# Mutations in a minibinder against a Sorangium DjlA N-terminal domain-containing protein

The target is a co-chaperone DjlA N-terminal domain-containing protein from Sorangium, and the sequence used may be a single domain of it. Its binding site spans several helices and loops, including the N-terminal tail, and mixes many acidic side chains with aromatic and aliphatic ones.

Target sequence: MTEAPELPDLSPDDCHPRAAAALTDAFFWSLTDETAPFGNETAHETLTAFRDFRDEHPRGSPLELLDELLARWEVESAHWNAVDAAEVQALGEEDEYGLLTRDEAILALAFSQIVTEGRLDPEVRRRALLALARQALPAVLSAFEGRALERALRIDRMRAVLSARWD

Starting binder, 63 residues: MSKLSPRLLEAAEYFRENYELNPDGSAELTPEYLAFRFEIEEKFGLNFGKYLKVFLYVRRLVQ

Predicted starting complex, target first:
């Protein structure tokens, strides 16, 4: 039995100090701004699940959680390395739900690891950077309509954070 | 594009009849919205993934 959905808690005051130091723009901490990494419901579900996962599996791989979430949500878990515009468009035409949900989840997982433990596993980073590359494609950005430019600039900011040293 | 099962189509119709999305098909994540999401999930026995499929279907109809 699931509980009523609520916004998770998220604040620089209650996160890992390395995350507070690195995530200096306000949008990183927004739970409701659609251009932010935590600004969507998939991300809220991912963050909540990651915290529960860490309570029970302090040393478990975040990718195991990702696989479990995608299976639970009935999203294809096939590995996607596609970043070419034509390939990404074809994937979206075949399964728009899966393309959207997978990229939101892996991006949220990366930032969940950062805010919770001040770390970012290399394979999580790699997948999140690929997700950002897909989300930066014009066809994907157009879903943000009048906020597409703002989303693109925030993707650049997220890429810079994910590319920093988190080991 | 994935087709919705009959149960998910019922949930989508309920969604359209009982909640008004923004003109661009988005929803603000207010307590009222979250309470509505919970109502649908409980009424139709949906987990988050199925709820999201319903939401995206309804959003597409608005656009």
């Amino acid at each position: 039995m699931t509980e009523a959905p609520e916004l998770p808690d998220l604040s620089p005051d209650d996160c890992h100090p390395r995350a507070a130091a690195a995530l200096t723009d306000a949008f990183f901490w927004s739970l409701t701004d659609e251009t932010a990494p935590f600004g969507n419901e998939t991300a809220h579900e991912t963050l909540t699940a990651f915290r529960d996962f860490r309570d029970e599996h302090p040393r478990g791989s975040p990718l195991e959680l990702l696989d479990e979430l995608l299976a639970r949500w009935e999203v294809e878990s096939a590995h996607w390395n596609a970043v070419d515009a034509a390939e990404v468009q074809a994937l979206g035409e075949e399964d728009e739900y899966g393309l959207l949900t997978r990229d939101e989840a892996i991006l949220a997982l990366a930032f969940s690891q950062i805010v919770t433990e001040g770390r970012l596993d290399p394979e999580v980073r790699r997948r999140a950077l690929l997700a950002l590359a897909r989300q930066a494609l014009p066809a994907v950005l157009s879903a943000f309509e009048g906020r597409a430019l703002e989303r693109a600039l925030r993707i650049d900011r997220m890429r810079a954070v994910l590319s920093a040293r988190w080991d | 594009m994935s087709k919705l099962s009959p149960r998910l189509l019922e949930a989508a119709e309920y969604f359209r009849e009982n909640y008004e999305l923004n003109p661009d098909g988005s929803a603000e994540l207010t307590p009222e919205y979250l309470a509505f999401r919970f109502e649908i999930e409980e009424k139709f026995g949906l987990n988050f993934g199925k709820y999201l499929k319903v939401f995206l279907y309804v959003r597409r109809l608005v656009q």

All structures and binding effects here are computed rather than measured, and may be mistaken. Each trial mutates the baseline, the best binder so far, and is compared with it.

## Trial 1: Phe48Leu

Binder Phe48, in helix 3, rests against target Glu41, Thr42, Glu45 and Trp73. With leucine in its place, predicted binding is sharply reduced. The variant has no reliable placement on the target, suggesting that a smaller, nonaromatic side chain cannot fill this site adequately.

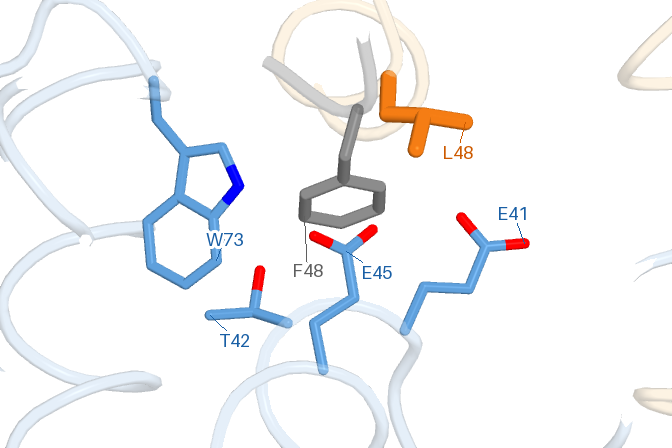
Phe48Leu beside target Glu41, Thr42, Glu45 and Trp73, with the old side chain in gray, the new one in orange and target residues in blue. Each close-up shows one of several predicted models, with close polar atoms joined by dashes; only those that persist from model to model count as bonds in the text.

## Trial 2: Phe48Lys and Gly49Trp

This trial changes Phe48 together with its neighbor Gly49, whose backbone hydrogen-bonds to target Tyr97. The variant is a far poorer predicted binder, and its position on the target is uncertain. Lysine may be a poor substitute for the ring despite the nearby glutamates, or tryptophan may crowd the space glycine leaves; the effects cannot be separated.

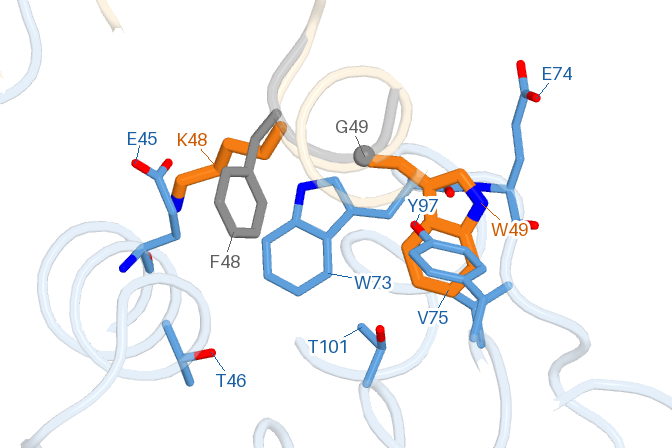
Phe48Lys and Gly49Trp, laid onto the earlier design's pose, with target Glu45, Trp73, Glu74 and Tyr97 among the residues drawn.

## Trial 3: Leu34Phe

In helix 2, binder Leu34 contacts target Leu7. Phenylalanine here is predicted to boost binding, and the mutation enters the baseline. The ring reaches both Pro5 and Leu7, probably covering more of the nonpolar surface of the target's tail. Elsewhere, binder Asp24 no longer sits close to the like charge of target Glu145, which may also help.

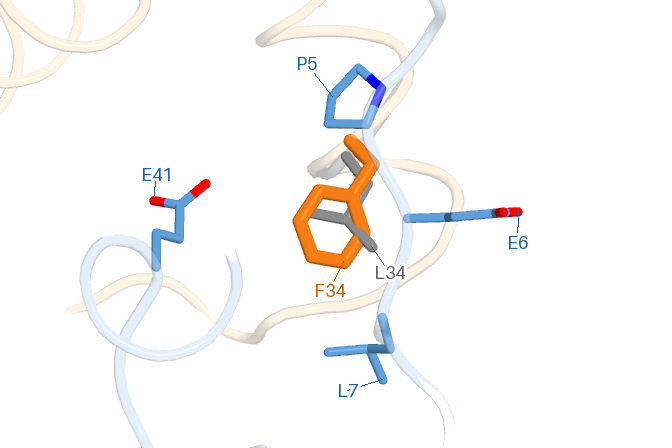
Leu34Phe with target Pro5, Glu6, Leu7 and Glu41.

## Trial 4: Phe38Ala

One helical turn along, binder Phe38 lies against target Glu3, Ala4 and Pro5. Trimming it to alanine leaves predicted binding essentially unchanged, and the baseline stands. Ala38 touches only Pro5, so the ring's other contacts with the tail appear to contribute little.

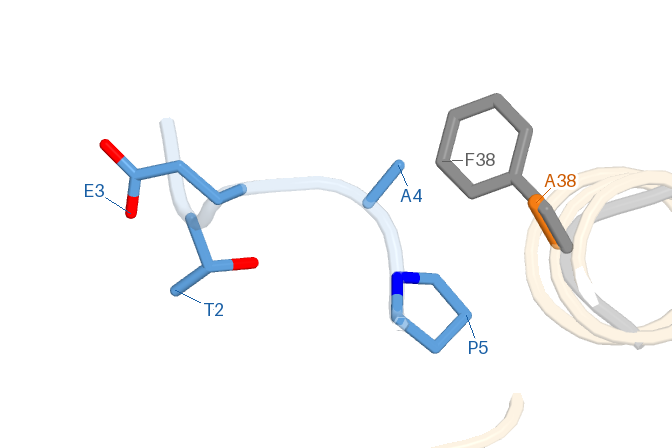
Phe38Ala with target Thr2, Glu3, Ala4 and Pro5.

## Trial 5: Tyr33Glu and Phe48Trp

Binder Tyr33, in helix 2, leans on target Glu41 and hydrogen-bonds to it, while Phe48 contacts the same glutamate along with Thr42, Glu45 and Trp73. Predicted affinity is much lower when both are mutated, and no dependable binding arrangement emerges. Glu33 would put a negative charge beside Glu41, and Trp48 may be too bulky, but this trial cannot apportion the loss.

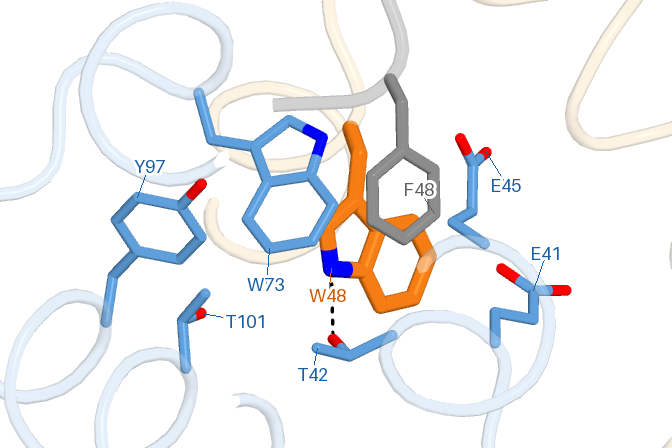
Phe48Trp, one mutation of the pair, with target Glu41, Thr42, Glu45, Trp73, Tyr97 and Thr101.

## Trial 6: Arg60Lys

Late in helix 3, binder Arg60 lies against target Glu96 and forms a salt bridge with it. The lysine variant has about the same predicted affinity and is not adopted. Lys60 loses the packing but keeps the salt bridge, which suggests that either positive side chain serves here.

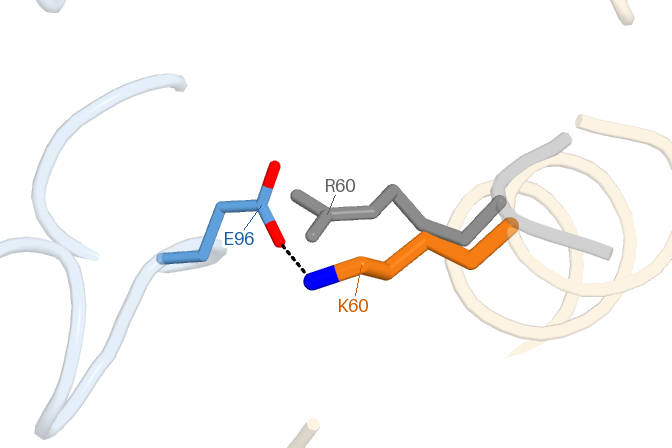
Arg60Lys with target Glu96.

## Trial 7: Phe38Tyr

This mutation adds a hydroxyl to binder Phe38, the ring next to target Glu3, Ala4 and Pro5. Predicted binding is effectively unchanged, so phenylalanine stays. Tyr38 meets the same residues and gains no hydrogen bond. Together with the alanine result, this points to a tolerant position.

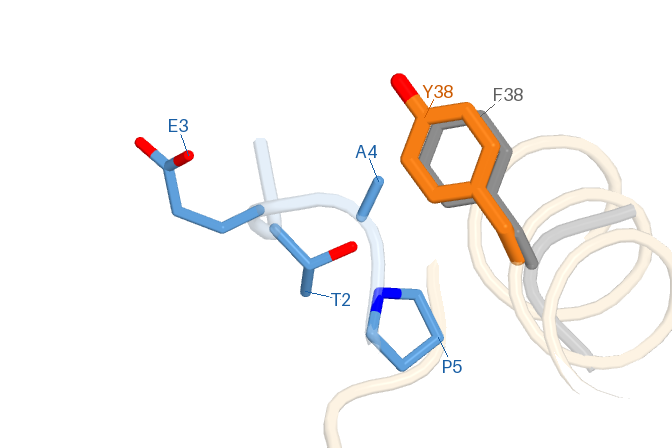
Phe38Tyr with target Thr2, Glu3, Ala4 and Pro5.

## Trial 8: Arg37Met

From helix 2, binder Arg37 touches target Pro5 and forms salt bridges with Glu41 and Glu45. Methionine is predicted to diminish binding greatly. The variant cannot be placed with confidence, probably because methionine offers a long side chain but no charge to pair with the glutamates.

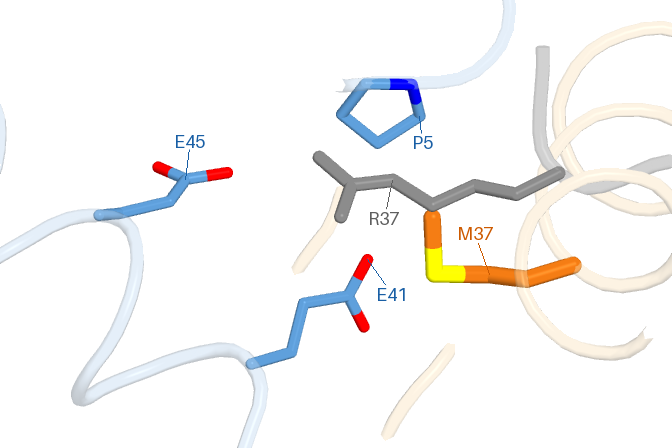
Arg37Met with target Pro5, Glu41 and Glu45.

## Trial 9: Arg37Asn

Asparagine now replaces the same arginine, the partner of target Pro5, Glu41 and Glu45. The result is a much poorer predicted binder, again without a trustworthy pose. Asparagine can donate hydrogen bonds but is short and neutral. Both substitutions remove the positive charge, the likeliest common cause.

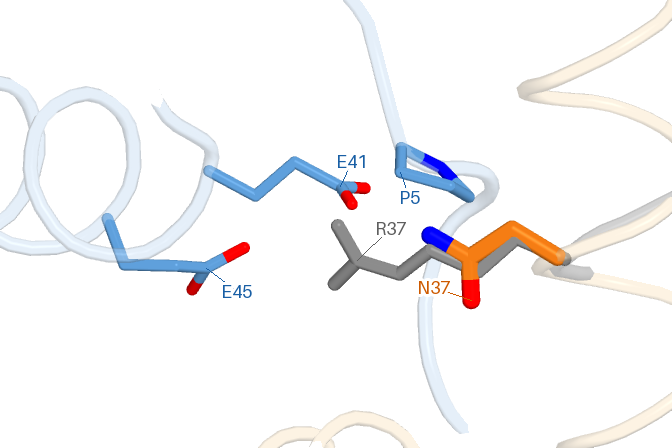
Arg37Asn, laid onto the earlier design's pose, with target Pro5, Glu41 and Glu45.

## Trial 10: Ala35Glu and Leu56Trp

Binder Ala35, in helix 2, has no consistent target contact, whereas Leu56, in helix 3, sits against target Tyr97 and Leu100. With both mutations, predicted binding is improved, and the pair joins the baseline.

Glu35 only grazes target Ala4. Trp56 contacts Leu100 and Ala143, though not Tyr97. Nearby, binder Arg59 and Gln63 gain hydrogen bonds to the backbone of Ala143, and Arg60 settles against that residue. The larger ring plausibly extends the interface along the end of helix 3, but neither mutation is tested alone.

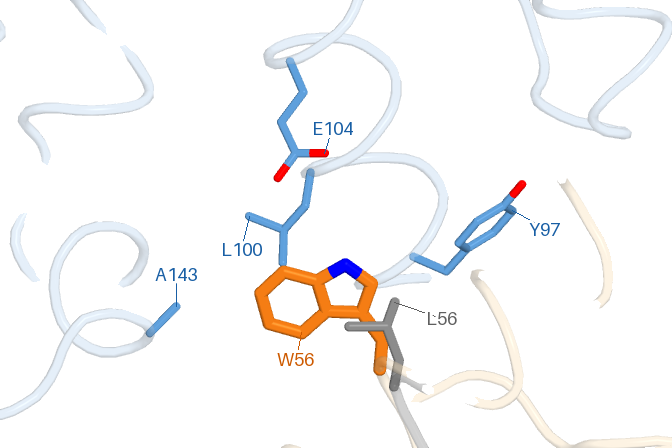
Leu56Trp, one mutation of the pair, with target Tyr97, Leu100, Glu104 and Ala143.

## Trial 11: Leu52Lys

Binder Leu52, in helix 3, contacts target Tyr97. Lysine makes the design a better predicted binder and is carried forward. Lys52 runs along target Thr101, hydrogen-bonds to Thr42 and forms a salt bridge with Glu104. Its long chain and charged tip likely satisfy polar groups that leucine cannot.

The surroundings adjust too. Binder Leu4 and Trp56 gain contact with target Tyr97, and binder Asn47 gains a hydrogen bond to target Glu74. Binder Gly49 loses its bond to Tyr97, Lys53 its salt bridge with Glu74, and Arg60 its contact with Ala143.

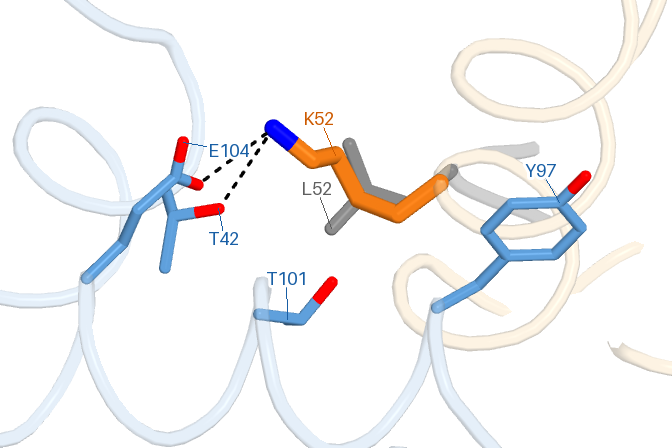
Leu52Lys with target Thr42, Tyr97, Thr101 and Glu104.

## Trial 12: Met1Gln

The binder's first residue, Met1, only brushes target Glu93. Predicted affinity is far lower with glutamine, and the baseline is retained. Gln1 makes no lasting contact. Binder Leu4 and Tyr57 leave target Tyr97, and the Asn47 bond to target Glu74 disappears, while Lys52 gains contact with Tyr97 and Trp56 with target Glu96. These scattered changes do not clearly explain so large an effect.

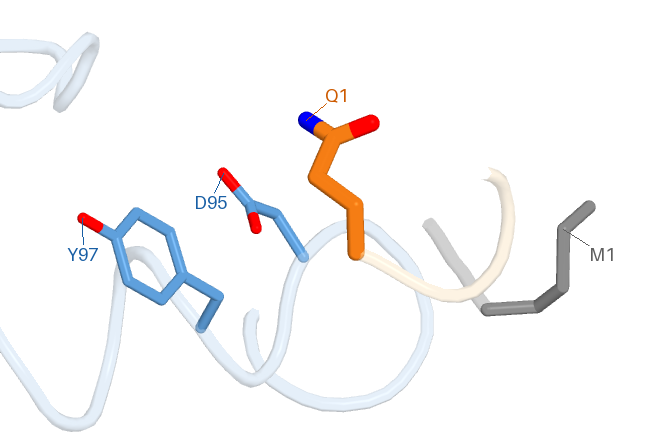
Met1Gln, with the old binder laid onto the new pose, near target Asp95 and Tyr97.

## Trial 13: Phe48Trp

Tryptophan is now tried alone at binder Phe48, which still rests against target Glu41, Thr42, Glu45 and Trp73. Predicted binding is strongly reduced. Trp48 keeps all those neighbors and adds a hydrogen bond to Thr42, but binder Leu4 and Trp56 lose target Tyr97, and Asn47 trades its bond to target Glu74 for one to the Arg72 backbone. The larger ring may disturb the surrounding fit by more than its hydrogen bond repays.

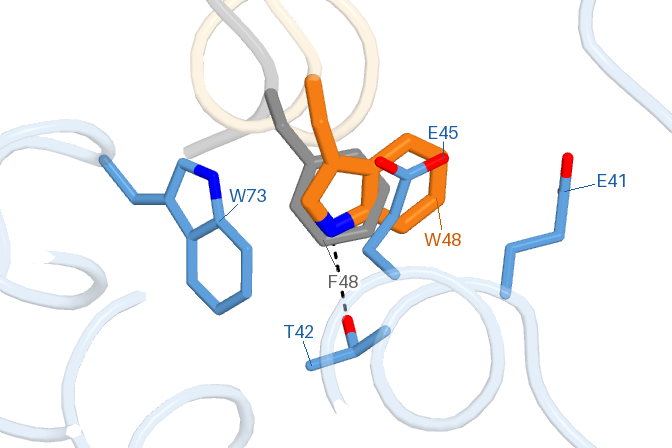
Phe48Trp with target Glu41, Thr42, Glu45 and Trp73.

## Trial 14: Lys53Arg

In the current baseline, binder Lys53 of helix 3 lies against target Tyr97 and forms a salt bridge with Asp95. Arginine is predicted to diminish binding substantially. Arg53 stays on Tyr97 but hydrogen-bonds to the Glu74 backbone instead of pairing with Asp95, and the contacts of binder Leu4 with Tyr97 and Asn47 with Glu74 lapse. Side-chain geometry therefore seems to matter here as well as charge.

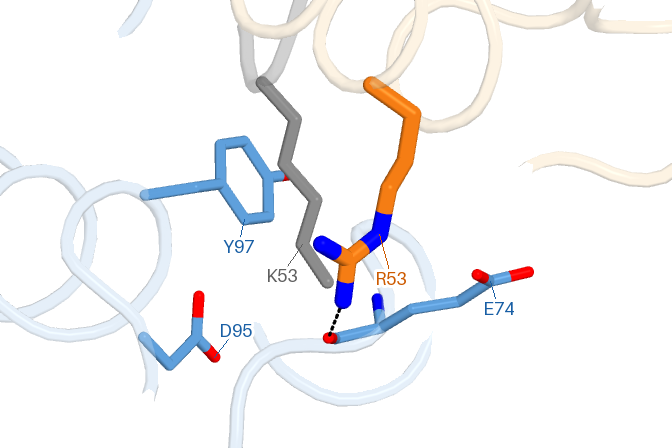
Lys53Arg with target Glu74, Asp95 and Tyr97.

## Trial 15: Arg59Met

Binder Arg59, near the end of helix 3, forms a salt bridge with target Glu34 and a hydrogen bond to the Ala143 backbone. The methionine variant has much lower predicted affinity. Met59 finds no stable partner, and the binder shifts on the target. Arginine's charged, hydrogen-donating tip probably holds this end of the helix in place.

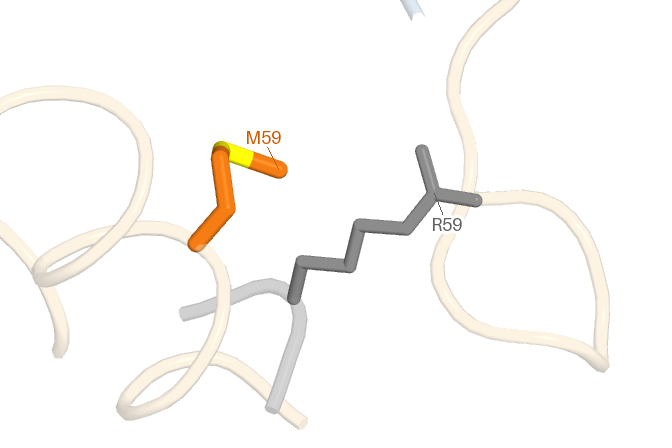
Arg59Met, with the old binder laid onto the new pose and no target residue close enough to be drawn.

## Trial 16: Glu42His and Phe48Ser

Binder Glu42, in helix 2, makes marginal contact with target Met1 and Thr2, and Phe48 occupies its site by target Glu41, Thr42, Glu45 and Trp73. Together the mutations give a far poorer predicted binder. His42 has no persistent contact, and Ser48 hydrogen-bonds to Glu45 but gives up the ring's packing. That loss is the likelier cause, given the leucine result, although a role for His42 cannot be excluded.

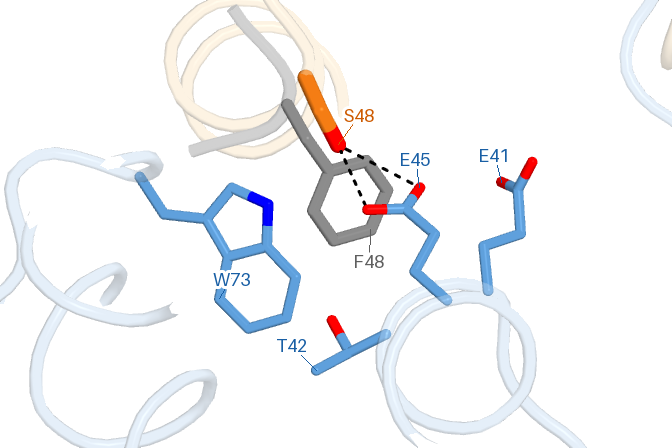
Phe48Ser, one mutation of the pair, with target Glu41, Thr42, Glu45 and Trp73.

## Trial 17: Lys52Trp

Binder Lys52 contacts target Thr101, hydrogen-bonds to Thr42 and pairs with Glu104. With tryptophan, predicted binding is reduced, so lysine remains. Trp52 lies against target Glu41 and Thr101 and hydrogen-bonds to Thr42 and Glu104, but the salt bridge is gone, and binder Leu4 and Tyr57 lose target Tyr97. Lysine outperforms both leucine and tryptophan in the predictions, probably because of its charge.

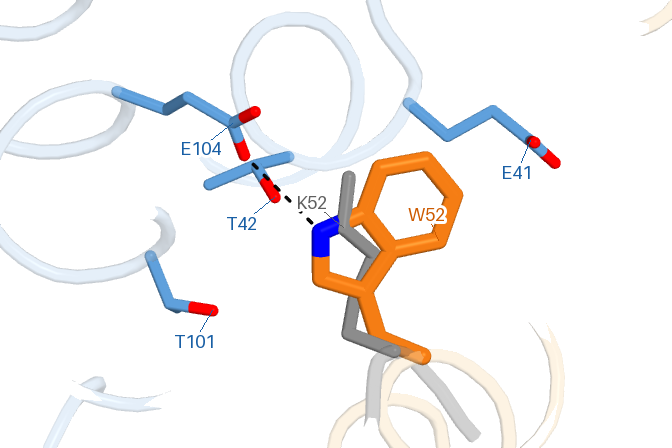
Lys52Trp with target Glu41, Thr42, Thr101 and Glu104.

## The final design

The best design is the baseline set in trial 11, carrying Leu34Phe, Ala35Glu, Leu52Lys and Leu56Trp. Its predicted affinity is far higher than that of the starting binder, and its interface is modelled with confidence.

Final sequence: MSKLSPRLLEAAEYFRENYELNPDGSAELTPEYFEFRFEIEEKFGLNFGKYKKVFWYVRRLVQ

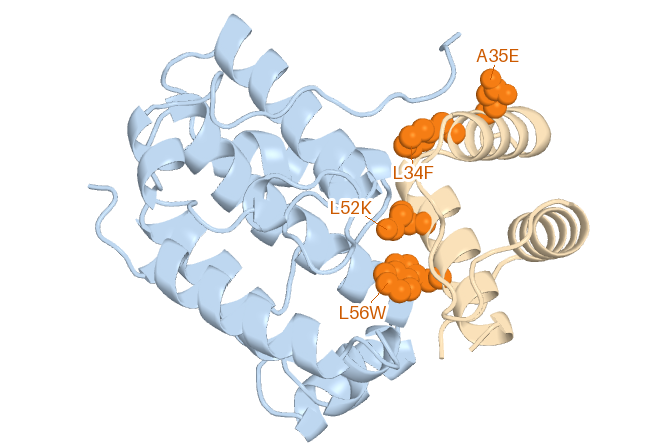
The final complex, with the target in pale blue, the binder in pale orange and side chains that differ from the start as orange spheres.

## What this target wants from a binder

The predictions favor a closely fitted aromatic residue accompanied by well-placed positive charges. Phenylalanine is preferred at binder position 48, against target Glu41, Thr42, Glu45 and Trp73. The favored charges are Arg37 for target Glu41 and Glu45, Lys52 for Glu104, Lys53 for Asp95, and Arg59 for Glu34 and the Ala143 backbone.

Binder Phe34 suits the target's nonpolar Pro5 and Leu7. Trp56 appears to suit target Tyr97 and Leu100, though it is only tested together with Glu35, and Tyr33 is a partner for target Glu41 whose separate contribution is unknown. Position 38 tolerates alanine or tyrosine, and position 60 accepts lysine.

The predictions argue against shrinking or enlarging Phe48, removing the charge at positions 37, 52 or 59, and swapping Lys53 for arginine. They also disfavor Met1Gln, for reasons that remain unclear. A new hydrogen bond is not enough to justify a mutation that costs a salt bridge or a good packing fit.